# Editing an antibody against an ArnR1-like winged helix protein

The target is an ArnR1-like winged helix-turn-helix domain-containing protein from Adhaeribacter.

Target sequence: MVASKEIIPLDDVKKEMLEFCLEPHNQKTILEHIRVPVSTDNYKRYVAVLLKQRFIKSDQERNRNSIKQQYVITQKGLNYLKSIS

Starting antibody Fv, numbered sequentially along each chain: VH: QVQLQESGPGLVKPSETLSLTCAVSGHSIVSEVLEGWIRQPPGRGLEWIGSISHTGITYTNPSLKSRATISVDTSKNQFSLKLNSVTAADTAVYYCARAAKLTGAIIYWGQGTLVTVSS VL: DIQLTQSPSFLSASVGDRVTIICRASQGVDDFLAWYQQKPGKAPKLLIYAADVLKSGVPSRFSGSGSGTEFTLTISSLQPEDFATYYCQQGLNNTITFGQGTKVEIK

Folding the sequences together gives this model.
């Protein structure tokens, strides 16, 4: 577990997050995958930023804005992965 | 923690139907992926059998299309393979697999189960 | 139906060698091309997806390149744990084809 007072920059985990989202995942599993605490602050810091930048999108889930909402990588996200490889 | 686990009989008699089920755990059968079956005869290469979407649309290897049926039960989080009229040539390790539609790549493999076709 | 042919089918190499494996498709597959490593008794392991994206946790000595009909997997400095069979796989239009495999053995 990463200590809560040391913030891992998004750029350090962005590849891992986007790769994980090649299939749909909710915010809890995404944050657990990059080994940061599941919290509202970390949702905003990591998941919400990728969503706003359109690297990921909401899956077609009925429960919008719920903790069950799933996210999947976009073509823009895949293009990013290709650009750094 | 997505895991795919094959189950079914390890021995099938010639002319009978090979029947396998894959249980998906740690995730649901959802859009944006395809669930599928791949086999590998001992000492030989990989052969895709077919895939199925969460809505039941199938894609099947043309060489096996007449004999292979793939089905999905999203309420049980399972998908299945039936291969009819088997012969010794169908002896193989059978893998269930999940592919990402965006890349076409298989992102998760089951551990594989050997099915032997023998009298 | 898209056929994939790997070259070579069999390769003998020493630790430290640069290894190049080629995959040729009978039709264009865009970048829907993946590479797998398989060791005896185990399921294949994804190395490269989308032709050139290295999967997390795979050593940086592995790289992929190419598009359309010709693709290359390169191991820049072969290590003892890299002796395995390698497969290319196309996934265009929700169908899957594998190459015949390339067995890399110790010289």
């Amino acid at each position: 577990m990463v200590a809560s007072k040391e913030i891992i920059p998004l750029d350090d985990v962005k590849k891992e997050m986007l790769e994980f989202c090649l299939e749909p995942h909710n915010q809890k599993t995404i944050l657990e995958h990059i080994r940061v605490p599941v919290s509202t602050d970390n949702y905003k810091r990591y998941v919400a930023v990728l969503l706003k930048q359109r690297f990921i999108k909401s899956d077609q889930e009925r429960n919008r804005n719920s903790i069950k909402q799933q996210y999947v990588i976009t073509q823009k996200g895949l293009n990013y992965l290709k650009s750094i490889s | 923690q997505v895991q795919l686990q094959e189950s079914g009989p390890g021995l099938v008699k010639p002319s009978e139907t090979l029947s396998l089920t894959c249980a998906v755990s740690g995730h649901s059968i959802v859009s944006e992926v395809l669930e599928g079956w791949i086999r590998q005869p001992p000492g030989r290469g990989l052969e895709w059998i077919g895939s199925i979407s969460h809505t039941g649309i199938t894609y099947t290897n043309p060489s096996l299309k007449s004999r292979a049926t793939i089905s999905v039960d999203t309420s049980k989080n399972q998908f299945s393979l039936k291969l009819n009229s088997v012969t010794a040539a169908d002896t193989a390790v059978y893998y269930c697999a999940r592919a990402a539609k965006l890349t076409g790549a298989i992102i998760y493999w089951g551990q594989g189960t050997l099915v032997t076709v023998s009298s | 139906d898209i056929q994939l042919t790997q070259s070579p089918s069999f390769l003998s190499a020493s630790v430290g060698d640069r290894v190049t494996i080629i995959c040729r498709a009978s039709q264009g597959v865009d970048d829907f091309l993946a590479w797998y490593q398989q060791k005896p008794g185990k399921a294949p392991k994804l190395l490269i997806y989308a032709a050139d994206v290295l999967k997390s946790g795979v050593p940086s000595r592995f790289s992929g390149s190419g598009s359309g009909t010709e693709f290359t997997l390169t191991i820049s400095s072969l290590q003892p744990e890299d002796f395995a069979t390698y497969y290319c796989q196309q996934g265009l239009n929700n169908t899957i084809t594998f190459g015949q495999g390339t067995k890399v053995e110790i010289k």

Every structure and binding effect described here is computed, and none has been measured.

## 1. Light-chain Tyr49Asp

Framework residue Tyr49 hydrogen-bonds to the target's Glu19 and rests against Glu19, Leu22 and Leu81. Suppose it becomes aspartate: what happens to binding?

It likely weakens sharply, and the edit is dropped. No reliable pose emerges. Aspartate probably fails to cover the leucines while putting a negative charge near Glu19.

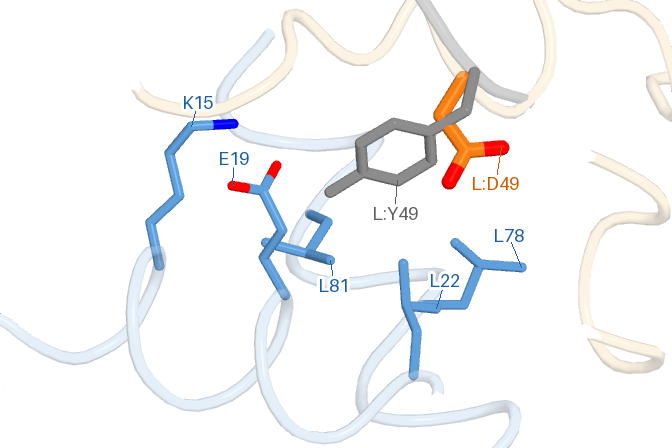
Light-chain Tyr49Asp laid onto the earlier pose, with the old side chain gray, the new one orange and target residues, including Glu19, Leu22 and Leu81, blue. Only one of the repeated predictions is pictured each time, with dashes for its possible hydrogen bonds; some don't hold up in repeat predictions, and the text doesn't count them.

## 2. Light-chain Ser56Arg

In CDR-L2, the backbone of Ser56 hydrogen-bonds to the target's Glu19. How does arginine here affect binding?

Negatively, most likely, so serine stays. The complex cannot be placed with confidence. Arginine could in principle pair with glutamate, but its bulk may disturb the loop's close approach.

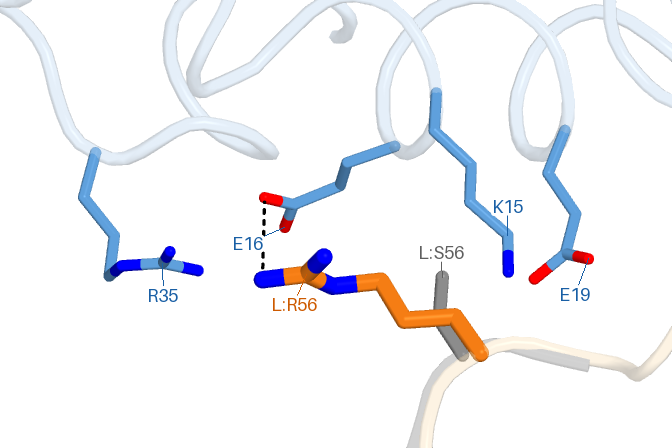
Light-chain Ser56Arg beside target Lys15, Glu16, Glu19 and Arg35.

## 3. Light-chain Val53Ile

Val53, also in CDR-L2, lies against the target's Leu81 and Lys82. Is an isoleucine variant worth ordering?

Yes, it is predicted to bind better and becomes the best design so far. Ile53 keeps the same partners, while light-chain Tyr49 loses touch with Leu81. The extra carbon may fill this greasy patch more snugly.

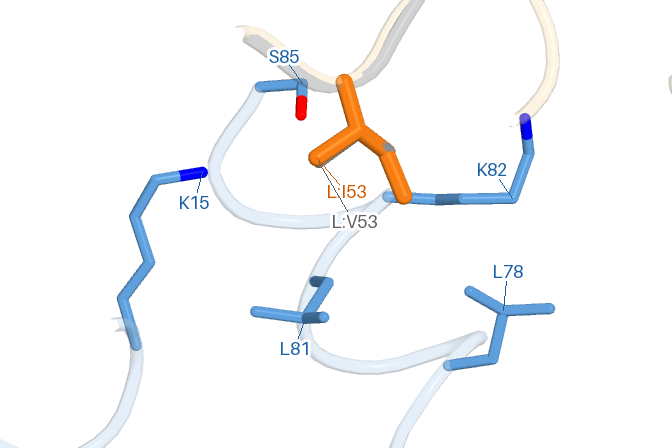
Light-chain Val53Ile near target Leu78, Leu81 and Lys82.

## 4. Light-chain Ser56Lys

Ser56 now hydrogen-bonds to the target's Glu19 through both backbone and side chain. What happens when it is replaced by lysine?

Binding probably deteriorates badly, and the edit is set aside. As with arginine, the pose is uncertain, suggesting that a compact hydrogen-bonding residue suits this spot better than a long, positive one.

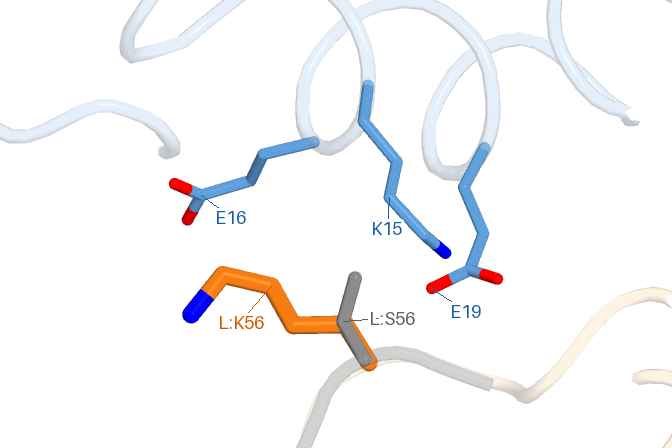
Light-chain Ser56Lys beside target Lys15, Glu16 and Glu19.

## 5. Light-chain Tyr49Val

Tyr49 still hydrogen-bonds to the target's Glu19 and presses on Glu19 and Leu22. Suppose valine takes its place: how does binding respond?

It probably weakens, so tyrosine stays. Val49 only grazes Leu22, and the antibody shifts. Heavy-chain His27 and Val30 lose their contacts at target Pro24, while heavy-chain Glu32 gains a salt bridge to target Lys57. Valine seems to lack the reach and the hydroxyl that anchor the original pose.

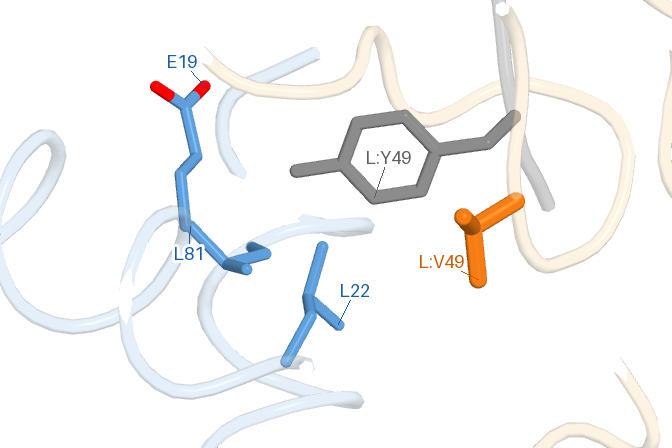
Light-chain Tyr49Val with target Glu19, Leu22 and Leu81.

## 6. Light-chain Leu54Tyr

Leu54 in CDR-L2 hydrogen-bonds to the target's Lys15 through its backbone. What is the impact of tyrosine here?

Strongly negative, most likely, and leucine is retained. There is no dependable pose to inspect. Tyrosine could offer the same backbone bond, so its ring may instead be distorting the loop.

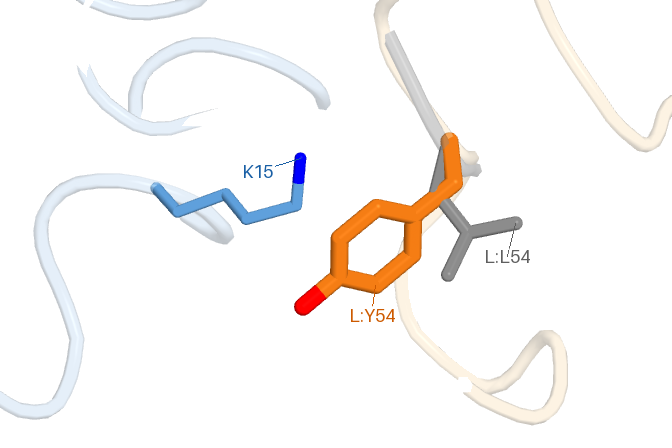
Light-chain Leu54Tyr near target Lys15.

## 7. Light-chain Phe32Arg

Phe32 in CDR-L1 makes no consistent contact with the target. Does an arginine variant bind better or worse?

Better, by prediction, and it becomes the best design so far. Arg32 just brushes target Gln75, and heavy-chain Leu102 gains contact with target Ile73. The benefit may be indirect, since arginine's own contact explains little.

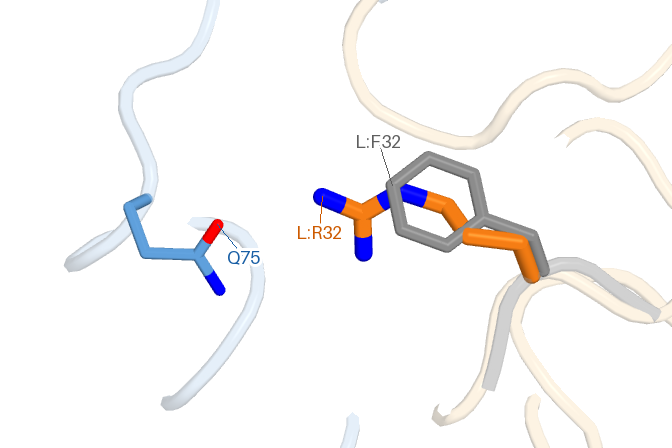
Light-chain Phe32Arg near target Gln75.

## 8. Light-chain Asp52Ser

Asp52 in CDR-L2 forms a salt bridge with the target's Lys82. What happens to binding with serine instead?

It probably improves, and the edit is carried forward. Ser52 only skims target Lys82 and Ser85, and light-chain Ala50 loses its backbone hydrogen bond to Lys82. These contacts do not explain the gain, though exposed salt bridges often contribute little because water competes for both charges.

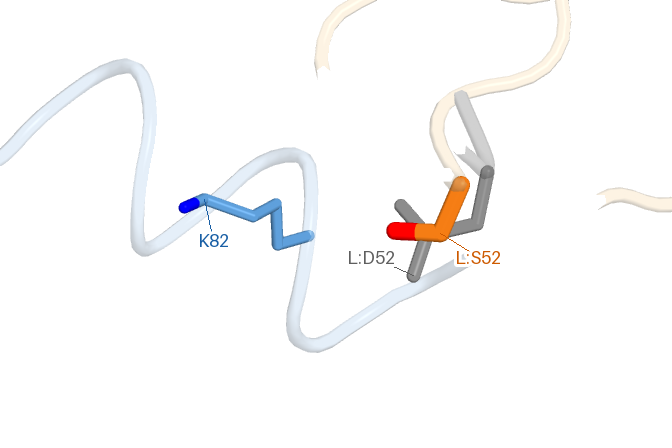
Light-chain Asp52Ser beside target Lys82.

## 9. Heavy-chain Thr58Ala

Thr58 in CDR-H2 has no lasting contact with the target. Suppose it is trimmed to alanine: what follows?

Probably little change in binding, so the edit is not kept. Ala58 also stays clear of the target, which likely explains the indifference. Elsewhere, light-chain Asp31 settles against target Lys82.

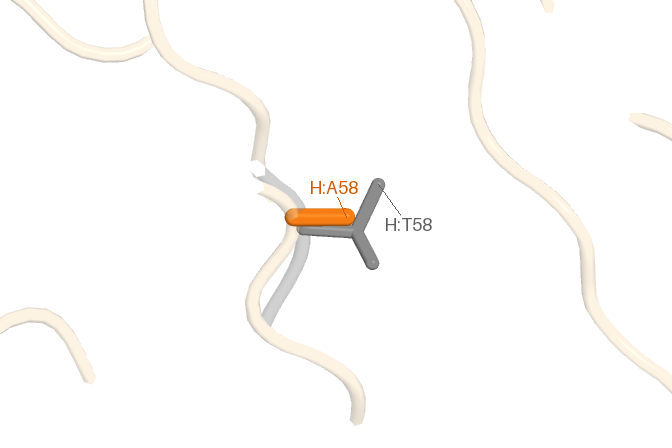
Heavy-chain Thr58Ala, with no target residue close enough to draw.

## 10. Heavy-chain Val33Lys

Val33 in CDR-H1 sits against the target's Glu23. How does lysine here affect binding?

Very negatively, most likely, and valine stays. Lys33 hardly reaches Glu23 and forms no salt bridge. Heavy-chain Arg98 packs closer to Glu23, but heavy-chain His27 and Ile107 lose it, and His27 also leaves target His25. A long, charged side chain seems to disrupt this closely fitted cluster.

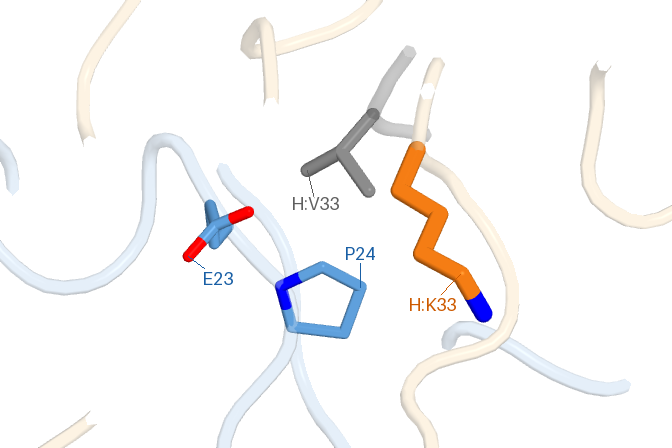
Heavy-chain Val33Lys beside target Glu23 and Pro24.

## 11. Heavy-chain Tyr108Arg

Tyr108 in CDR-H3 leans on the target's Glu23 and hydrogen-bonds to it. Is the arginine variant one to order?

Yes, predicted binding improves, making this the best design so far. Arg108 keeps the packing and forms a salt bridge with Glu23, the likely source of the gain. Heavy-chain Ile107 also reaches target Leu22. Some contacts lapse, including a salt bridge from light-chain Lys55 to target Glu19.

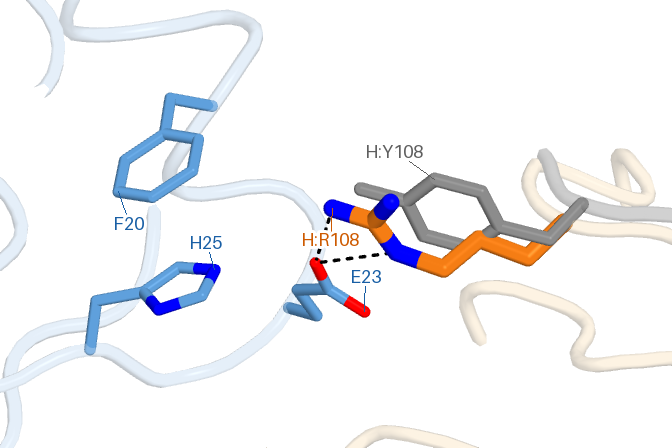
Heavy-chain Tyr108Arg with target Phe20, Glu23 and His25.

## 12. Heavy-chain Val30Thr

Val30 in CDR-H1 touches the target's Pro24. What happens when the antibody carries threonine here?

Binding probably stays level, and valine is retained. Thr30 meets Pro24 too, and light-chain Ala50 regains contact with target Leu78. Threonine and valine have nearly the same shape, which may be what matters here.

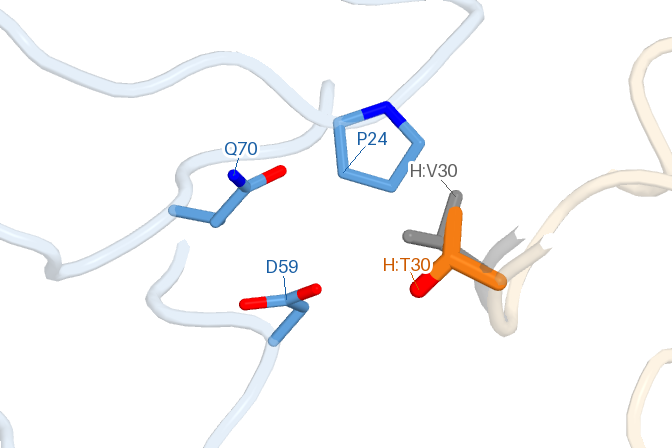
Heavy-chain Val30Thr near target Pro24, Asp59 and Gln70.

## 13. Heavy-chain Ala100Val

Ala100 in CDR-H3 nestles against the target's Leu22. Suppose it grows to valine: how does binding respond?

Probably very little, so alanine stays. Val100 still contacts Leu22, but its surroundings rearrange. Salt bridges appear from heavy-chain Glu32 to target Arg62 and light-chain Lys55 to target Glu19, while heavy-chain Val33, Leu102 and Ile107 lose some packing. The gains and losses may cancel.

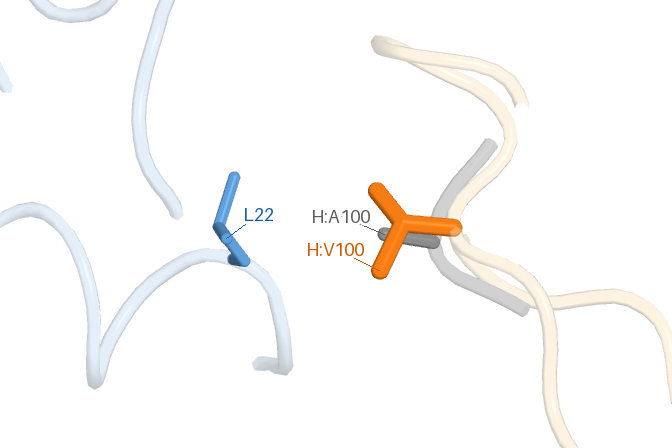
Heavy-chain Ala100Val against target Leu22.

## 14. Light-chain Asp31Ser

Asp31 in CDR-L1 lies against the target's Lys82 and forms a salt bridge with it. What is the impact of serine on binding?

Negligible, most likely, and the edit is not adopted. Ser31 makes only glancing contact with Lys82. As at light-chain position 52, pairing with this lysine appears dispensable.

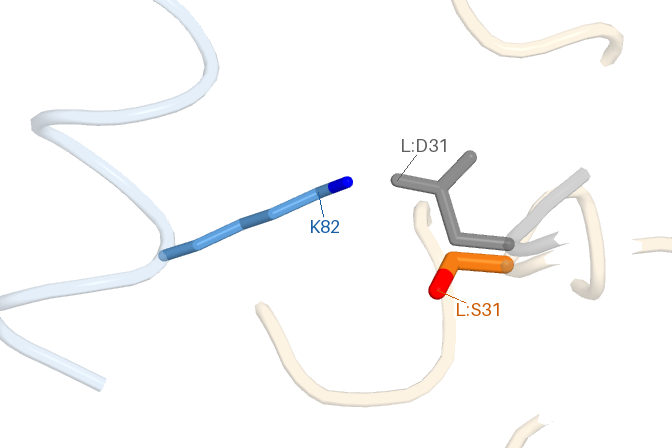
Light-chain Asp31Ser beside target Lys82.

## 15. Heavy-chain Ala100Arg

Ala100 remains in contact with the target's Leu22. Does an arginine variant bind better or worse?

Far worse, by prediction, so it is discarded. No convincing pose is found. A site that accepts alanine or valine probably lacks room for a long side chain and would bury its charge against leucine.

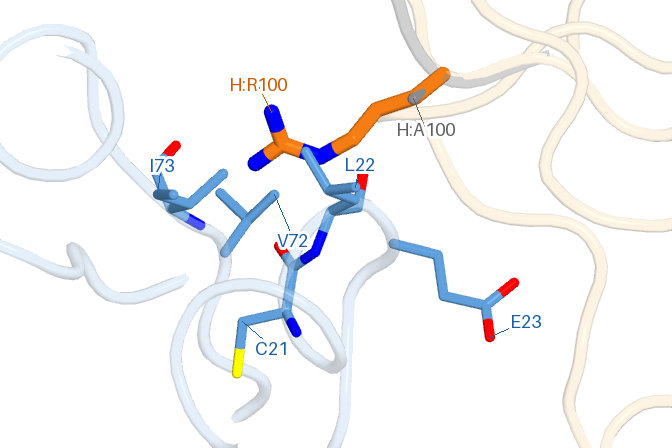
Heavy-chain Ala100Arg laid onto the earlier pose, near target Cys21, Leu22, Glu23, Val72 and Ile73.

## 16. Light-chain Ile53Val

Ile53 now touches the target's Leu78, Leu81 and Lys82. What happens if it reverts to valine?

Binding probably holds steady, and isoleucine stays. Val53 loses Leu78, but light-chain Ala50 picks up Leu78 and Lys82, and the backbone of light-chain Ser52 hydrogen-bonds to target Ser85. These neighbors may compensate, so isoleucine's earlier advantage seems to depend on context.

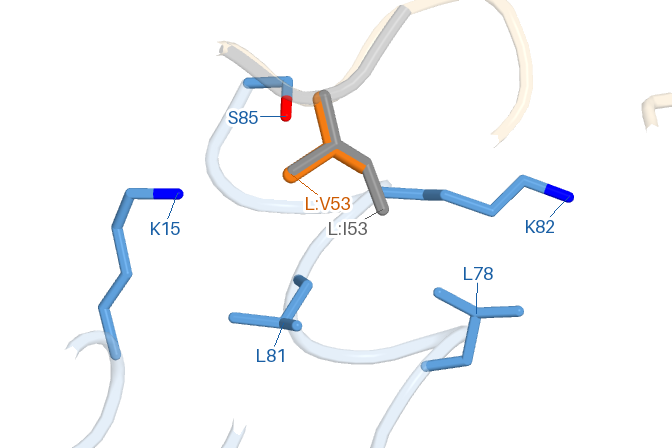
Light-chain Ile53Val near target Leu78, Leu81 and Lys82.

## 17. Light-chain Tyr49Lys

Tyr49 keeps its hydrogen bond to the target's Glu19 and its packing against Glu19 and Leu22. Suppose lysine is introduced: what happens to binding?

It likely weakens greatly, and the edit is dropped. The pose is unresolved. Lysine complements Glu19 in charge, but like aspartate and valine, it probably cannot replace a broad ring tipped with a hydroxyl.

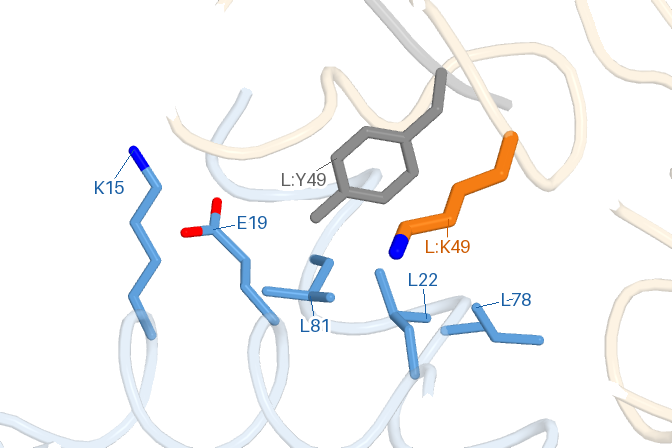
Light-chain Tyr49Lys with target Glu19, Leu22 and Leu81.

## What this target wants

The best design overall is candidate 11, which combines light-chain Phe32Arg, Asp52Ser and Val53Ile with heavy-chain Tyr108Arg. It has a confidently modelled interface and is predicted to bind far better than the starting antibody.

Final sequence: VH: QVQLQESGPGLVKPSETLSLTCAVSGHSIVSEVLEGWIRQPPGRGLEWIGSISHTGITYTNPSLKSRATISVDTSKNQFSLKLNSVTAADTAVYYCARAAKLTGAIIRWGQGTLVTVSS VL: DIQLTQSPSFLSASVGDRVTIICRASQGVDDRLAWYQQKPGKAPKLLIYAASILKSGVPSRFSGSGSGTEFTLTISSLQPEDFATYYCQQGLNNTITFGQGTKVEIK

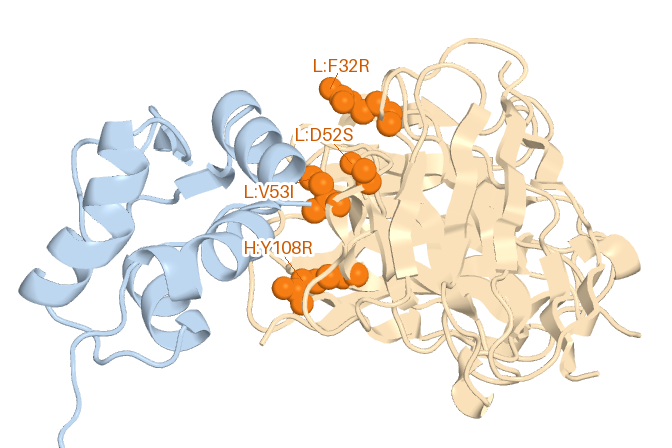
The final complex, with the target pale blue, the antibody pale orange and side chains that differ from the start as orange spheres.

On the heavy chain, the predictions favor arginines at 98 and 108 paired with target Glu23, and compact Val33 packed beside them. Position 100 suits alanine or valine against target Leu22, and position 30 takes valine or threonine against target Pro24. Leu102 and Thr103 cover target Leu78, though neither was varied.

On the light chain, they favor Tyr49 spanning target Glu19 and Leu22, Ser56 hydrogen-bonding to Glu19, and Leu54 with its backbone at target Lys15. Position 53 suits isoleucine or valine against target Leu81 and Lys82. Arg32 and Ser52 are favored despite little direct contact, and neither salt bridge to Lys82 looks essential on its own.

The predictions argue against replacing light-chain Tyr49, putting a bulky ring at light-chain 54, or placing long, positive side chains at light-chain 56 or heavy-chain 33 and 100. A nearby target glutamate is not reason enough to add a positive charge, because the side chain also has to fit.